Reading a nanobody interface on signal peptidase I

A tryptophan on a short helix, followed by a leucine and a valine, is the landmark of this site on bacterial signal peptidase I, the enzyme that cuts signal peptides from exported proteins. The binder is a nanobody of 122 residues. All structures here are predictions, and every verdict on binding comes from scoring their interfaces rather than from experiment.

Target sequence: MFPTFKSGQHVLVSRAYWLVGPIKDNDVVVLTDTGPTGYIIKRVMWSAGETVNWKWAPENYDIRKGPFVVPPGCVYVLGDNRPESEDSRKFGPRKVEEILGKVLVR

Starting nanobody: QVQLQESGGGLVQAGGSLRLSCAASGRITSDFLIGWFRQAPGKEREFVAAVILSNGRTYNADSVKGRFTISRDNAKNTVSLQMNSLKPEDTAVYYCAAEDLSGIGPEPFEYWGQGTQVTVSS

Structure prediction before any mutation:
Amino acid sequence: MFPTFKSGQHVLVSRAYWLVGPIKDNDVVVLTDTGPTGYIIKRVMWSAGETVNWKWAPENYDIRKGPFVVPPGCVYVLGDNRPESEDSRKFGPRKVEEILGKVLVR
Amino acid sequence: QVQLQESGGGLVQAGGSLRLSCAASGRITSDFLIGWFRQAPGKEREFVAAVILSNGRTYNADSVKGRFTISRDNAKNTVSLQMNSLKPEDTAVYYCAAEDLSGIGPEPFEYWGQGTQVTVSS
């Protein structure tokens, strides 16, 4: 099943990364999700190997383990509306295989 | 459910020009990325240029930058490739291809035309 993004404020999405560019920090991505639409749209803030800013670390992260580092093969995503977003602070990093494509900005 | 039809191919002398056209029909919208690939005998298919219909953003392969210009006509759902300063190395079958950016298909550029031959003679 492949989602279609046809709401009133539609987004353009591609996974032709060889053409539109690889997924990198600050890209907006479409991820698979178990919610009603089957997907969520979030911004990649940190990629594999990067240290997540302490302000945005996963809730309940054990600080005795040191700074939170994004695992290999994963991205750490936040919603742009930080107070209202359910994102990697709640569900942790997401595997890159869960990315359906990236949103193309103007 | 999208059909692509190329036109404008042919034989031209080196240094000459051709204009390819791709007419899109069926369930096409402005959320499509439409462009051109080419394949010369014995070589892999390579990307040439593409344009997003809704916003006009273009993508160009380095090998054709400055010589080829892609343009769109949203009223007719057509995309054109103006090819200038043609070289024998540009000889290939040129294919129109499209990707629906309003959703995620099994792979990028899921729609393809039949191809049109461009031959550039010395």

Residues are numbered sequentially along each chain, not by an antibody scheme. In the starting model, the binder's Phe37, Phe47 and Phe109 gather at the helix carrying the target's Trp18, while CDR3 runs along the target's Leu12 to Ala16. Each mutant is made from the running best and compared with it, and every swap is in the binder.

1. What does Asp31Arg do in CDR1, where the aspartate rests against the target's Leu12? The mutant ranks about the same. Arginine keeps that contact, adds packing on the target's Gln9 and His10, and hydrogen bonds to the backbone of Gly8, Gln9 and Val11. The cost of pinning down a long, well-hydrated side chain may cancel what these contacts offer.

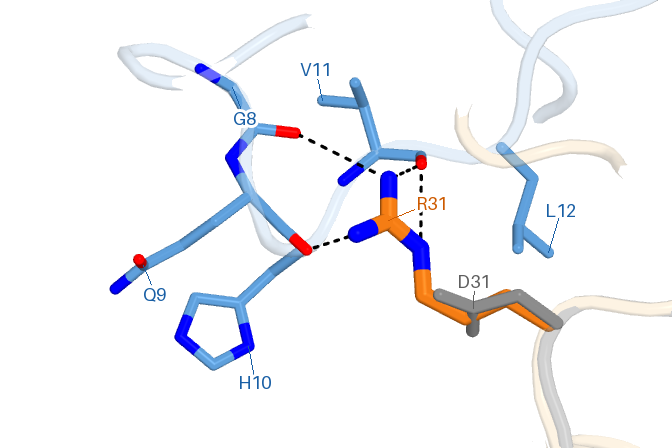
Asp31Arg beside target Gly8 to Leu12, with the old side chain gray, the new one orange and the target's residues blue. The close-ups each come from a single predicted structure, whose polar contacts are dashed; a bond that most other predictions lack is treated as absent in the text.

2. Leu33 in CDR1 only grazes the target's Leu19, so how does Leu33Phe fare? Predicted binding is essentially unchanged. The ring packs on the target's Leu19 and Val20, a reasonable chemical match, but other binder residues already cover both and may leave little to gain.

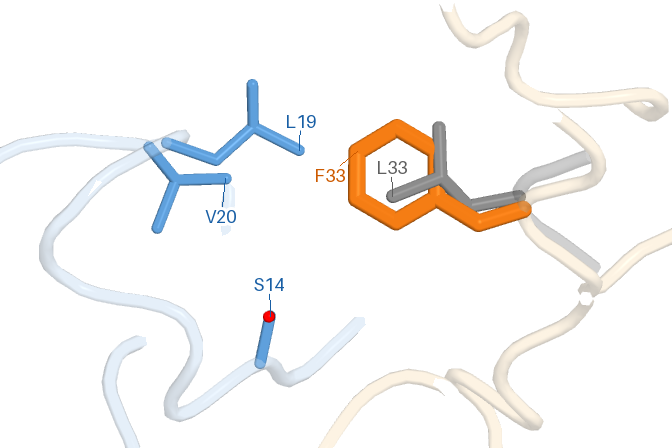
Leu33Phe with target Ser14, Leu19 and Val20.

3. Gly105 in CDR3 hydrogen bonds through its backbone to the target's Arg15. What follows from Gly105Ala? There is no predicted gain or loss. Alanine merely brushes the target's Phe2 and Arg15, and the bond disappears, as does a backbone bond from the binder's Ile104 to the target's Pro3. Neither seems essential in this design.

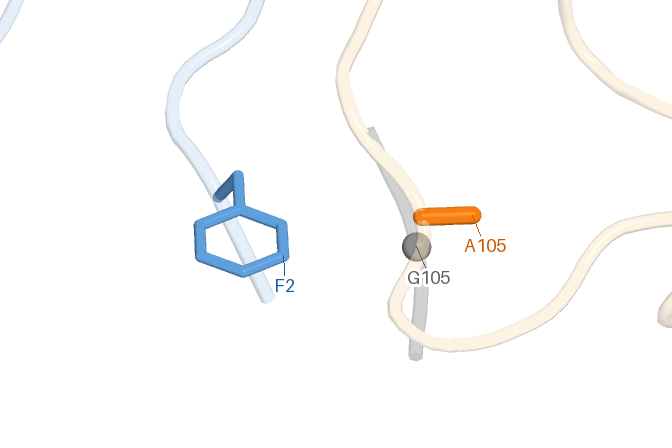
Gly105Ala near target Phe2.

4. Tyr59 in CDR2 lies against the target's helical Leu19 and Val20. What is the effect of Tyr59Val? It brings a large predicted loss, and the nanobody can no longer be placed with confidence. Valine is hydrophobic but much shorter, so it plausibly cannot cover the surface that the ring does.

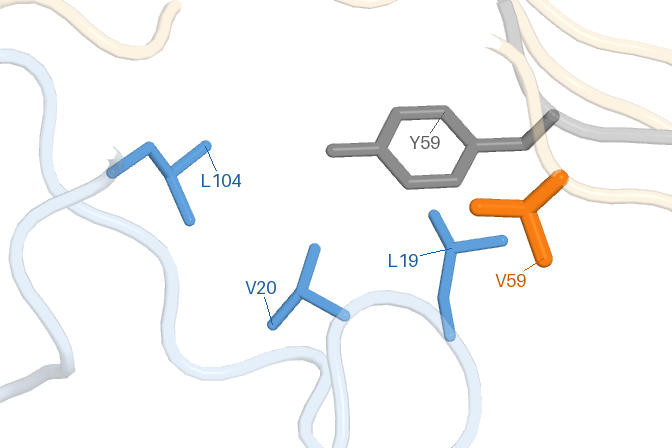
Tyr59Val with target Leu19, Val20 and Leu104.

5. How do Glu99Gln, Ser102Val and Gly103Lys work together in CDR3? Glu99 hydrogen bonds to the target's Ser14, Ser102 pairs backbones with its Phe5, and Gly103 skims its Pro3 to Phe5 and Val13. The mutant is inferior by the score. Gln99 keeps the Ser14 bond, but Val102 only brushes the target's Val11 and Leu12, and Lys103 finds no steady partner. The binder's Ile104 and Pro106 also lose their contacts with the target's Phe2, Pro3 and Phe5. The loop may have shifted, though no single swap can be blamed.

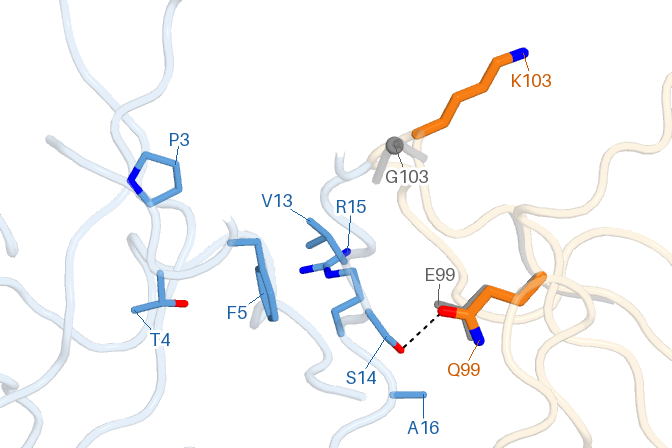
Glu99Gln and Gly103Lys with target Pro3 to Phe5 and Val13 to Ala16.

6. What about Tyr59Leu, which offers a longer aliphatic chain than valine where the ring meets the target's Leu19 and Val20? Predicted binding is far weaker, with no reliable pose. The extra carbon is evidently not enough, which suggests that the ring's flat face or reach matters.

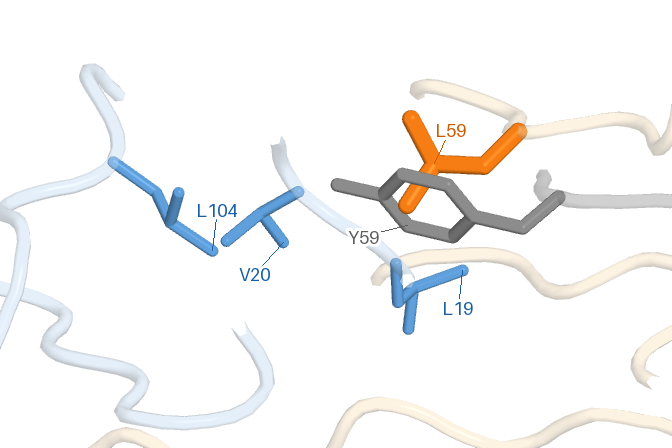
Tyr59Leu with target Leu19, Val20 and Leu104.

7. Does Tyr59Ile, branched closer to the backbone, behave differently at the same Leu19 and Val20 contact? It too ranks far worse and leaves the binding arrangement uncertain. Three aliphatic replacements now agree that hydrophobicity alone is unlikely to explain what tyrosine provides.

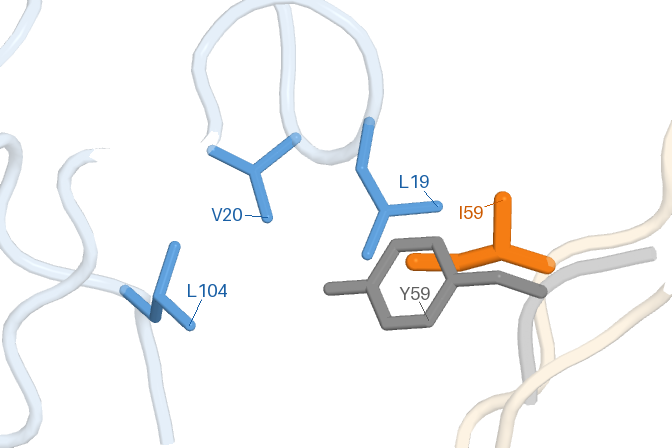
Tyr59Ile with target Leu19, Val20 and Leu104.

8. Asn55 in CDR2 has only a glancing contact with the target's Leu12. What comes of Asn55Val? The two designs are about level by the score. Valine makes no lasting contact, so its nonpolar surface probably has nothing to bury against. The starting design remains the running best.

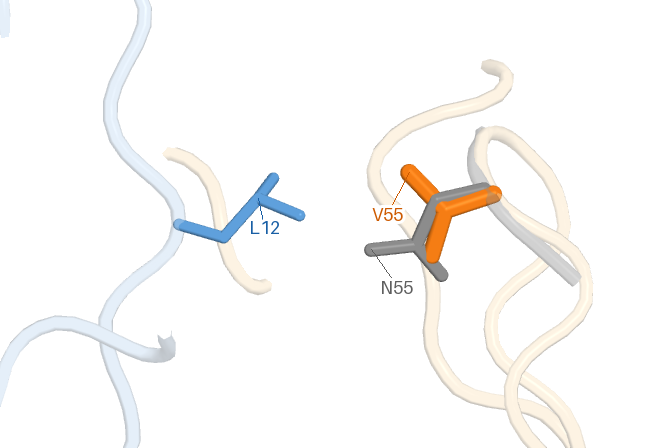
Asn55Val near target Leu12.

9. Arg57 in CDR2 hydrogen bonds to the backbone of the target's Val105. How does Arg57Tyr compare? The swap is a predicted gain and becomes the running best. Tyr57 packs on the target's Arg106, and the binder's Tyr59 gains a hydrogen bond to the same residue. An aromatic ring is a good partner for arginine, and removing a positive charge from beside it may help as well.

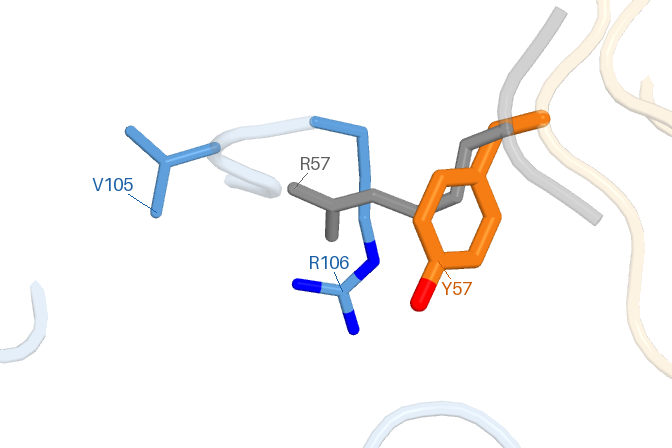
Arg57Tyr with target Val105 and Arg106.

10. The binder's Pro106 in CDR3 makes a backbone hydrogen bond to the target's Arg15. What happens with Pro106Arg? Predicted binding is stronger, and this swap joins Tyr57 in the running best. The arginine makes the same backbone bond and nothing new, so the contacts do not explain the result. One possibility is that the loop settles more easily without proline's constraint.

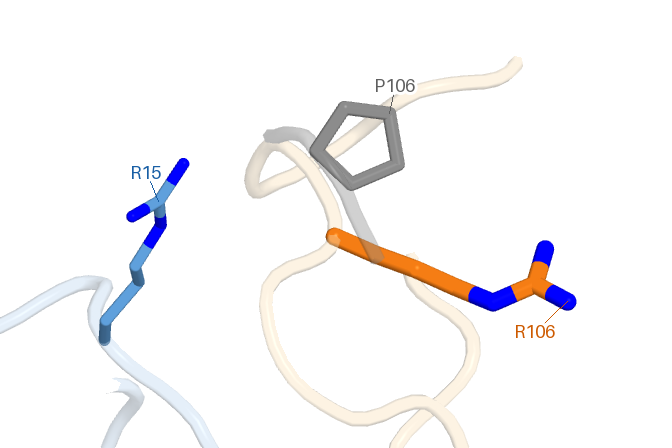
Pro106Arg beside target Arg15.

11. In the running best, Asp31 hydrogen bonds to the target's His10 and packs on both His10 and Leu12. Where does Asp31Met rank? It ranks about level. Methionine retains the packing without the hydrogen bond, so that bond is probably worth little, or is offset by added nonpolar contact.

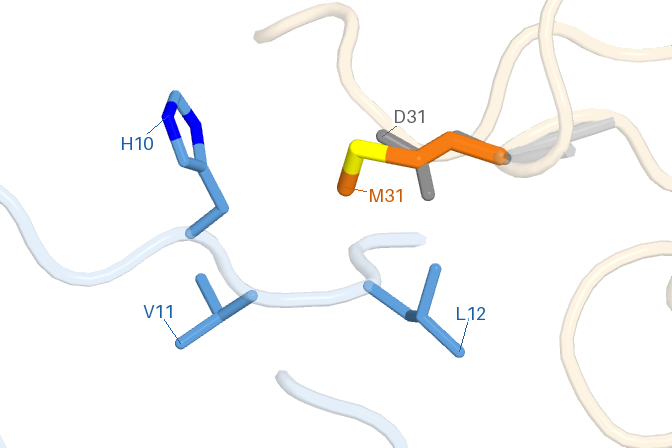
Asp31Met with target His10, Val11 and Leu12.

12. The binder's Asp100 in CDR3 sits just within reach of the target's Val13. Does Asp100Asn, which removes its charge, matter? Predicted binding holds steady. Asparagine makes the same faint contact, and the binder's Asp31 stops packing on the target's His10. The negative charge appears dispensable.

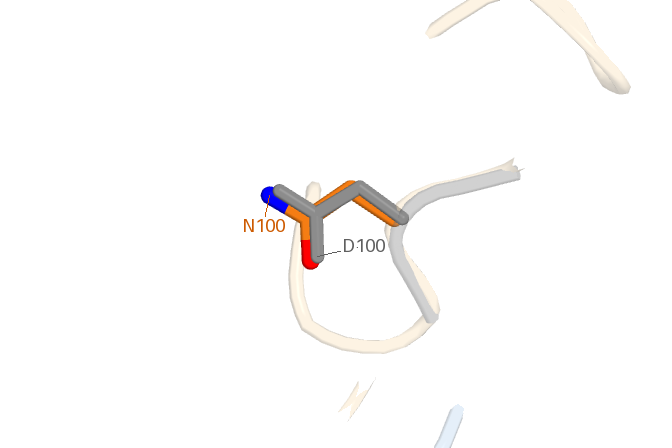
Close-up of Asp100Asn, with no target residue near enough to be drawn.

13. Tyr59 now hydrogen bonds to the target's Arg106 as well as packing on Leu19 and Val20. What does Tyr59Asp make of this setting? The mutant is far inferior by the score and has no trustworthy pose. Aspartate could in principle pair with arginine, but it is short, and it would replace the ring with a charge beside two hydrophobic residues.

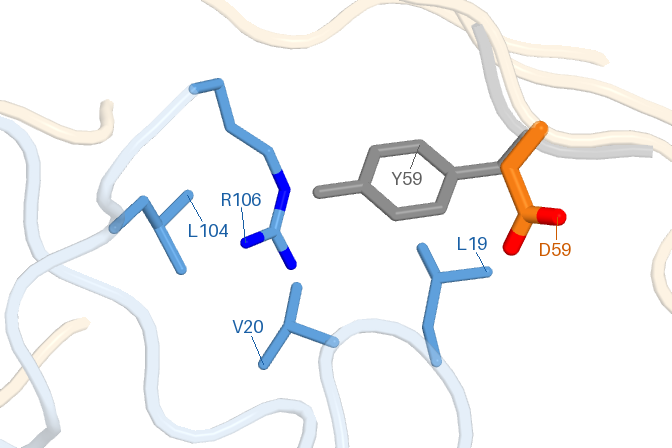
Tyr59Asp laid onto the earlier design's pose, with target Leu19, Val20, Leu104 and Arg106.

14. What is the joint effect of Ser54Leu, Tyr59Ser and Asp100Asn? Ser54 in CDR2 grazes the target's Leu12, Tyr59 engages its Leu19, Val20 and Arg106, and Asp100 grazes its Val13. The predicted loss is large, and the placement becomes unreliable. Asp100Asn was neutral alone, while every single swap of Tyr59 was costly. Losing the ring is therefore the likeliest cause, although Ser54Leu is untested by itself.

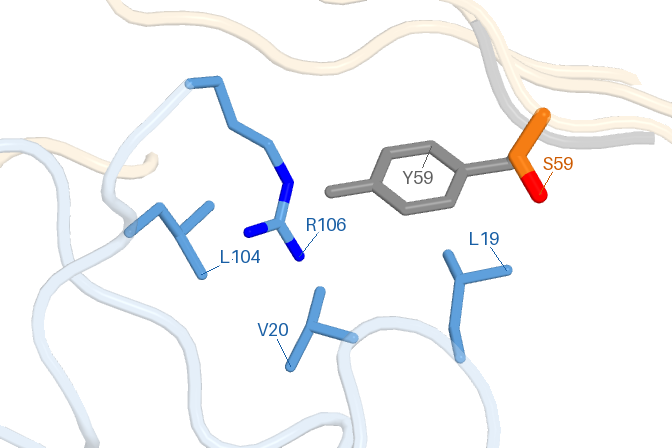
Tyr59Ser laid onto the earlier design's pose, with target Leu19, Val20, Leu104 and Arg106.

15. How do Asp31Arg, Tyr57Arg and Leu101Phe fare as a set? Asp31 contacts the target's His10 and Leu12, and Tyr57 lies on its Arg106. Leu101 in CDR3 packs on the target's Leu12 and Leu104 and pairs backbones with Val13. The mutant ranks far worse, with no convincing model of the complex. Restoring Arg57 undoes an earlier gain, yet the starting design was placed confidently with it, and Asp31Arg was neutral there. Crowding by Phe101 is thus a suspect, but the swaps cannot be separated.

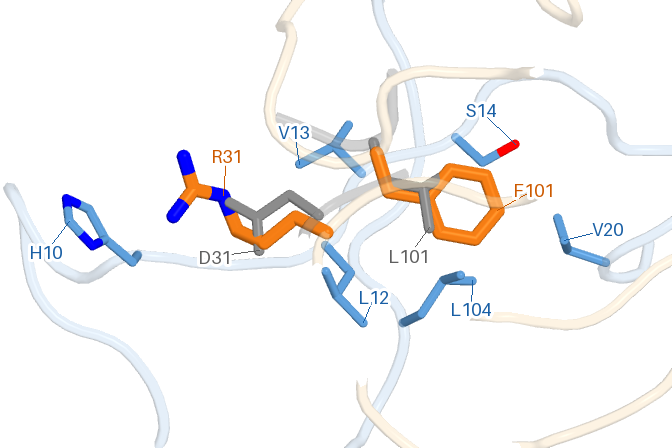
Leu101Phe and Asp31Arg with target His10, Leu12, Val13, Ser14, Val20 and Leu104.

16. Asp31Asn keeps the shape of the residue touching the target's His10 and Leu12 but removes its charge. What results? Predicted binding is neither stronger nor weaker. Asparagine packs only on Leu12. Since arginine, methionine and asparagine are each tolerated, this position seems to demand no particular chemistry.

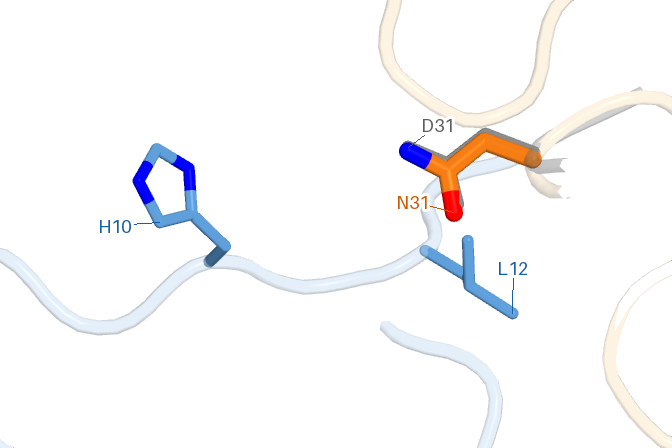
Asp31Asn with target His10 and Leu12.

17. Glu99 in CDR3 hydrogen bonds to the target's Ser14. What does Glu99Ser, a smaller polar residue, do? Predicted binding is much weaker, and no dependable pose emerges. Serine may be too short to span the gap. Glutamine kept the bond in mutant 5, which points to reach, although that mutant ranked worse and leaves the value of the charge unsettled.

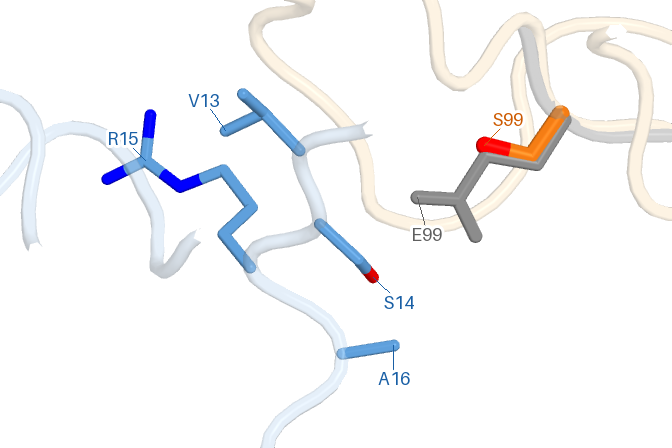
Glu99Ser with target Val13 to Ala16.

18. The binder's Arg106 bonds through its backbone to the target's Arg15. How does Arg106Ser compare? It ties by the score, so arginine stays. Serine preserves the backbone bond. This suggests that the gain in mutant 10 owed more to removing proline than to adding a positive charge.

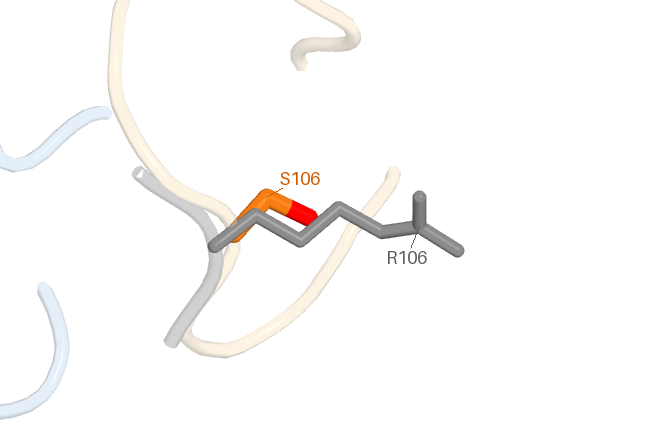
Close-up of Arg106Ser, with no target residue near enough to be drawn.

19. What do Ile34Val, Gly103Arg and Ile104Phe do together? Ile34 in CDR1 has no steady target contact. In CDR3, Gly103 skims the target's Val13, and Ile104 packs on its strand residues Val30, Tyr39 and Leu100. The mutant is superior by the score, and all three swaps enter the running best. Phe104 keeps those partners and adds the target's Val11 and Val13. The binder's Gly105 gains a backbone bond to the target's Leu100, while Asp31 loses its packing on His10. Val34 and Arg103 add no contacts, so fuller packing of a hydrophobic pocket is the most plausible reason, though no mutant isolates it.

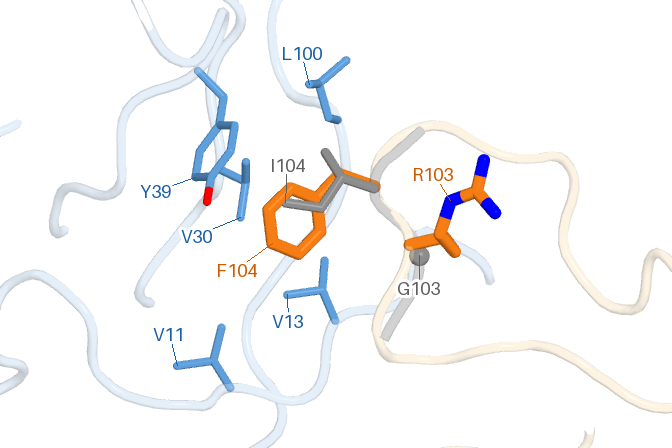
Ile104Phe and Gly103Arg with target Val11, Val13, Val30, Tyr39 and Leu100.

The best design overall carries Ile34Val, Arg57Tyr, Gly103Arg, Ile104Phe and Pro106Arg. It ranks far better than the start, and its interface is predicted with confidence.

Final nanobody: QVQLQESGGGLVQAGGSLRLSCAASGRITSDFLVGWFRQAPGKEREFVAAVILSNGYTYNADSVKGRFTISRDNAKNTVSLQMNSLKPEDTAVYYCAAEDLSRFGREPFEYWGQGTQVTVSS

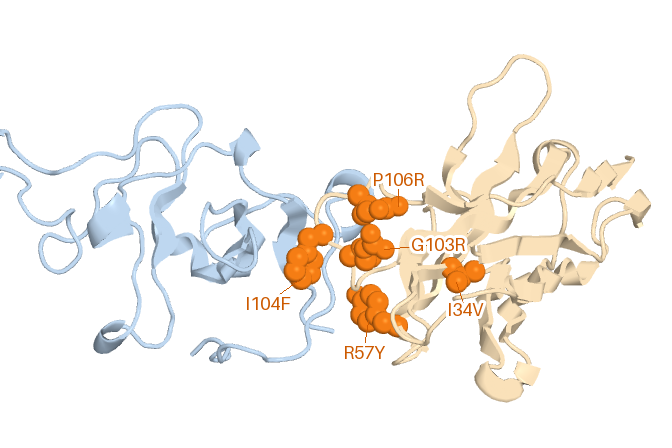
The whole final complex, with the target pale blue, the binder pale orange and the side chains that differ from the start as orange spheres.

What does this target want from a binder? The predictions favor aromatic cover for its helix. The binder's Tyr59 lies on the target's Leu19 and Val20 and hydrogen bonds to its Arg106. The binder's Phe37, Phe47 and Phe109 pack around Trp18, though they were never varied. A second tyrosine, at binder position 57, suits the target's Arg106 better than another arginine does.

In CDR3, the predictions favor a polar side chain at 99 long enough to reach the target's Ser14, with glutamate the best supported. They also favor keeping Leu101 against the target's Leu12 and Leu104, with its backbone paired to Val13. A large hydrophobic residue at 104, phenylalanine in the best design, fits among the target's Val11, Val13, Val30, Tyr39 and Leu100. Binder position 106 works through its backbone and accepts arginine or serine.

The predictions argue against aliphatic or small polar residues at binder position 59, serine at 99 and proline at 106, and they give some reason for caution over a bulkier residue at 101. The single swaps tried at binder positions 31, 33, 55, 100 and 105 make little difference, even when they add contacts.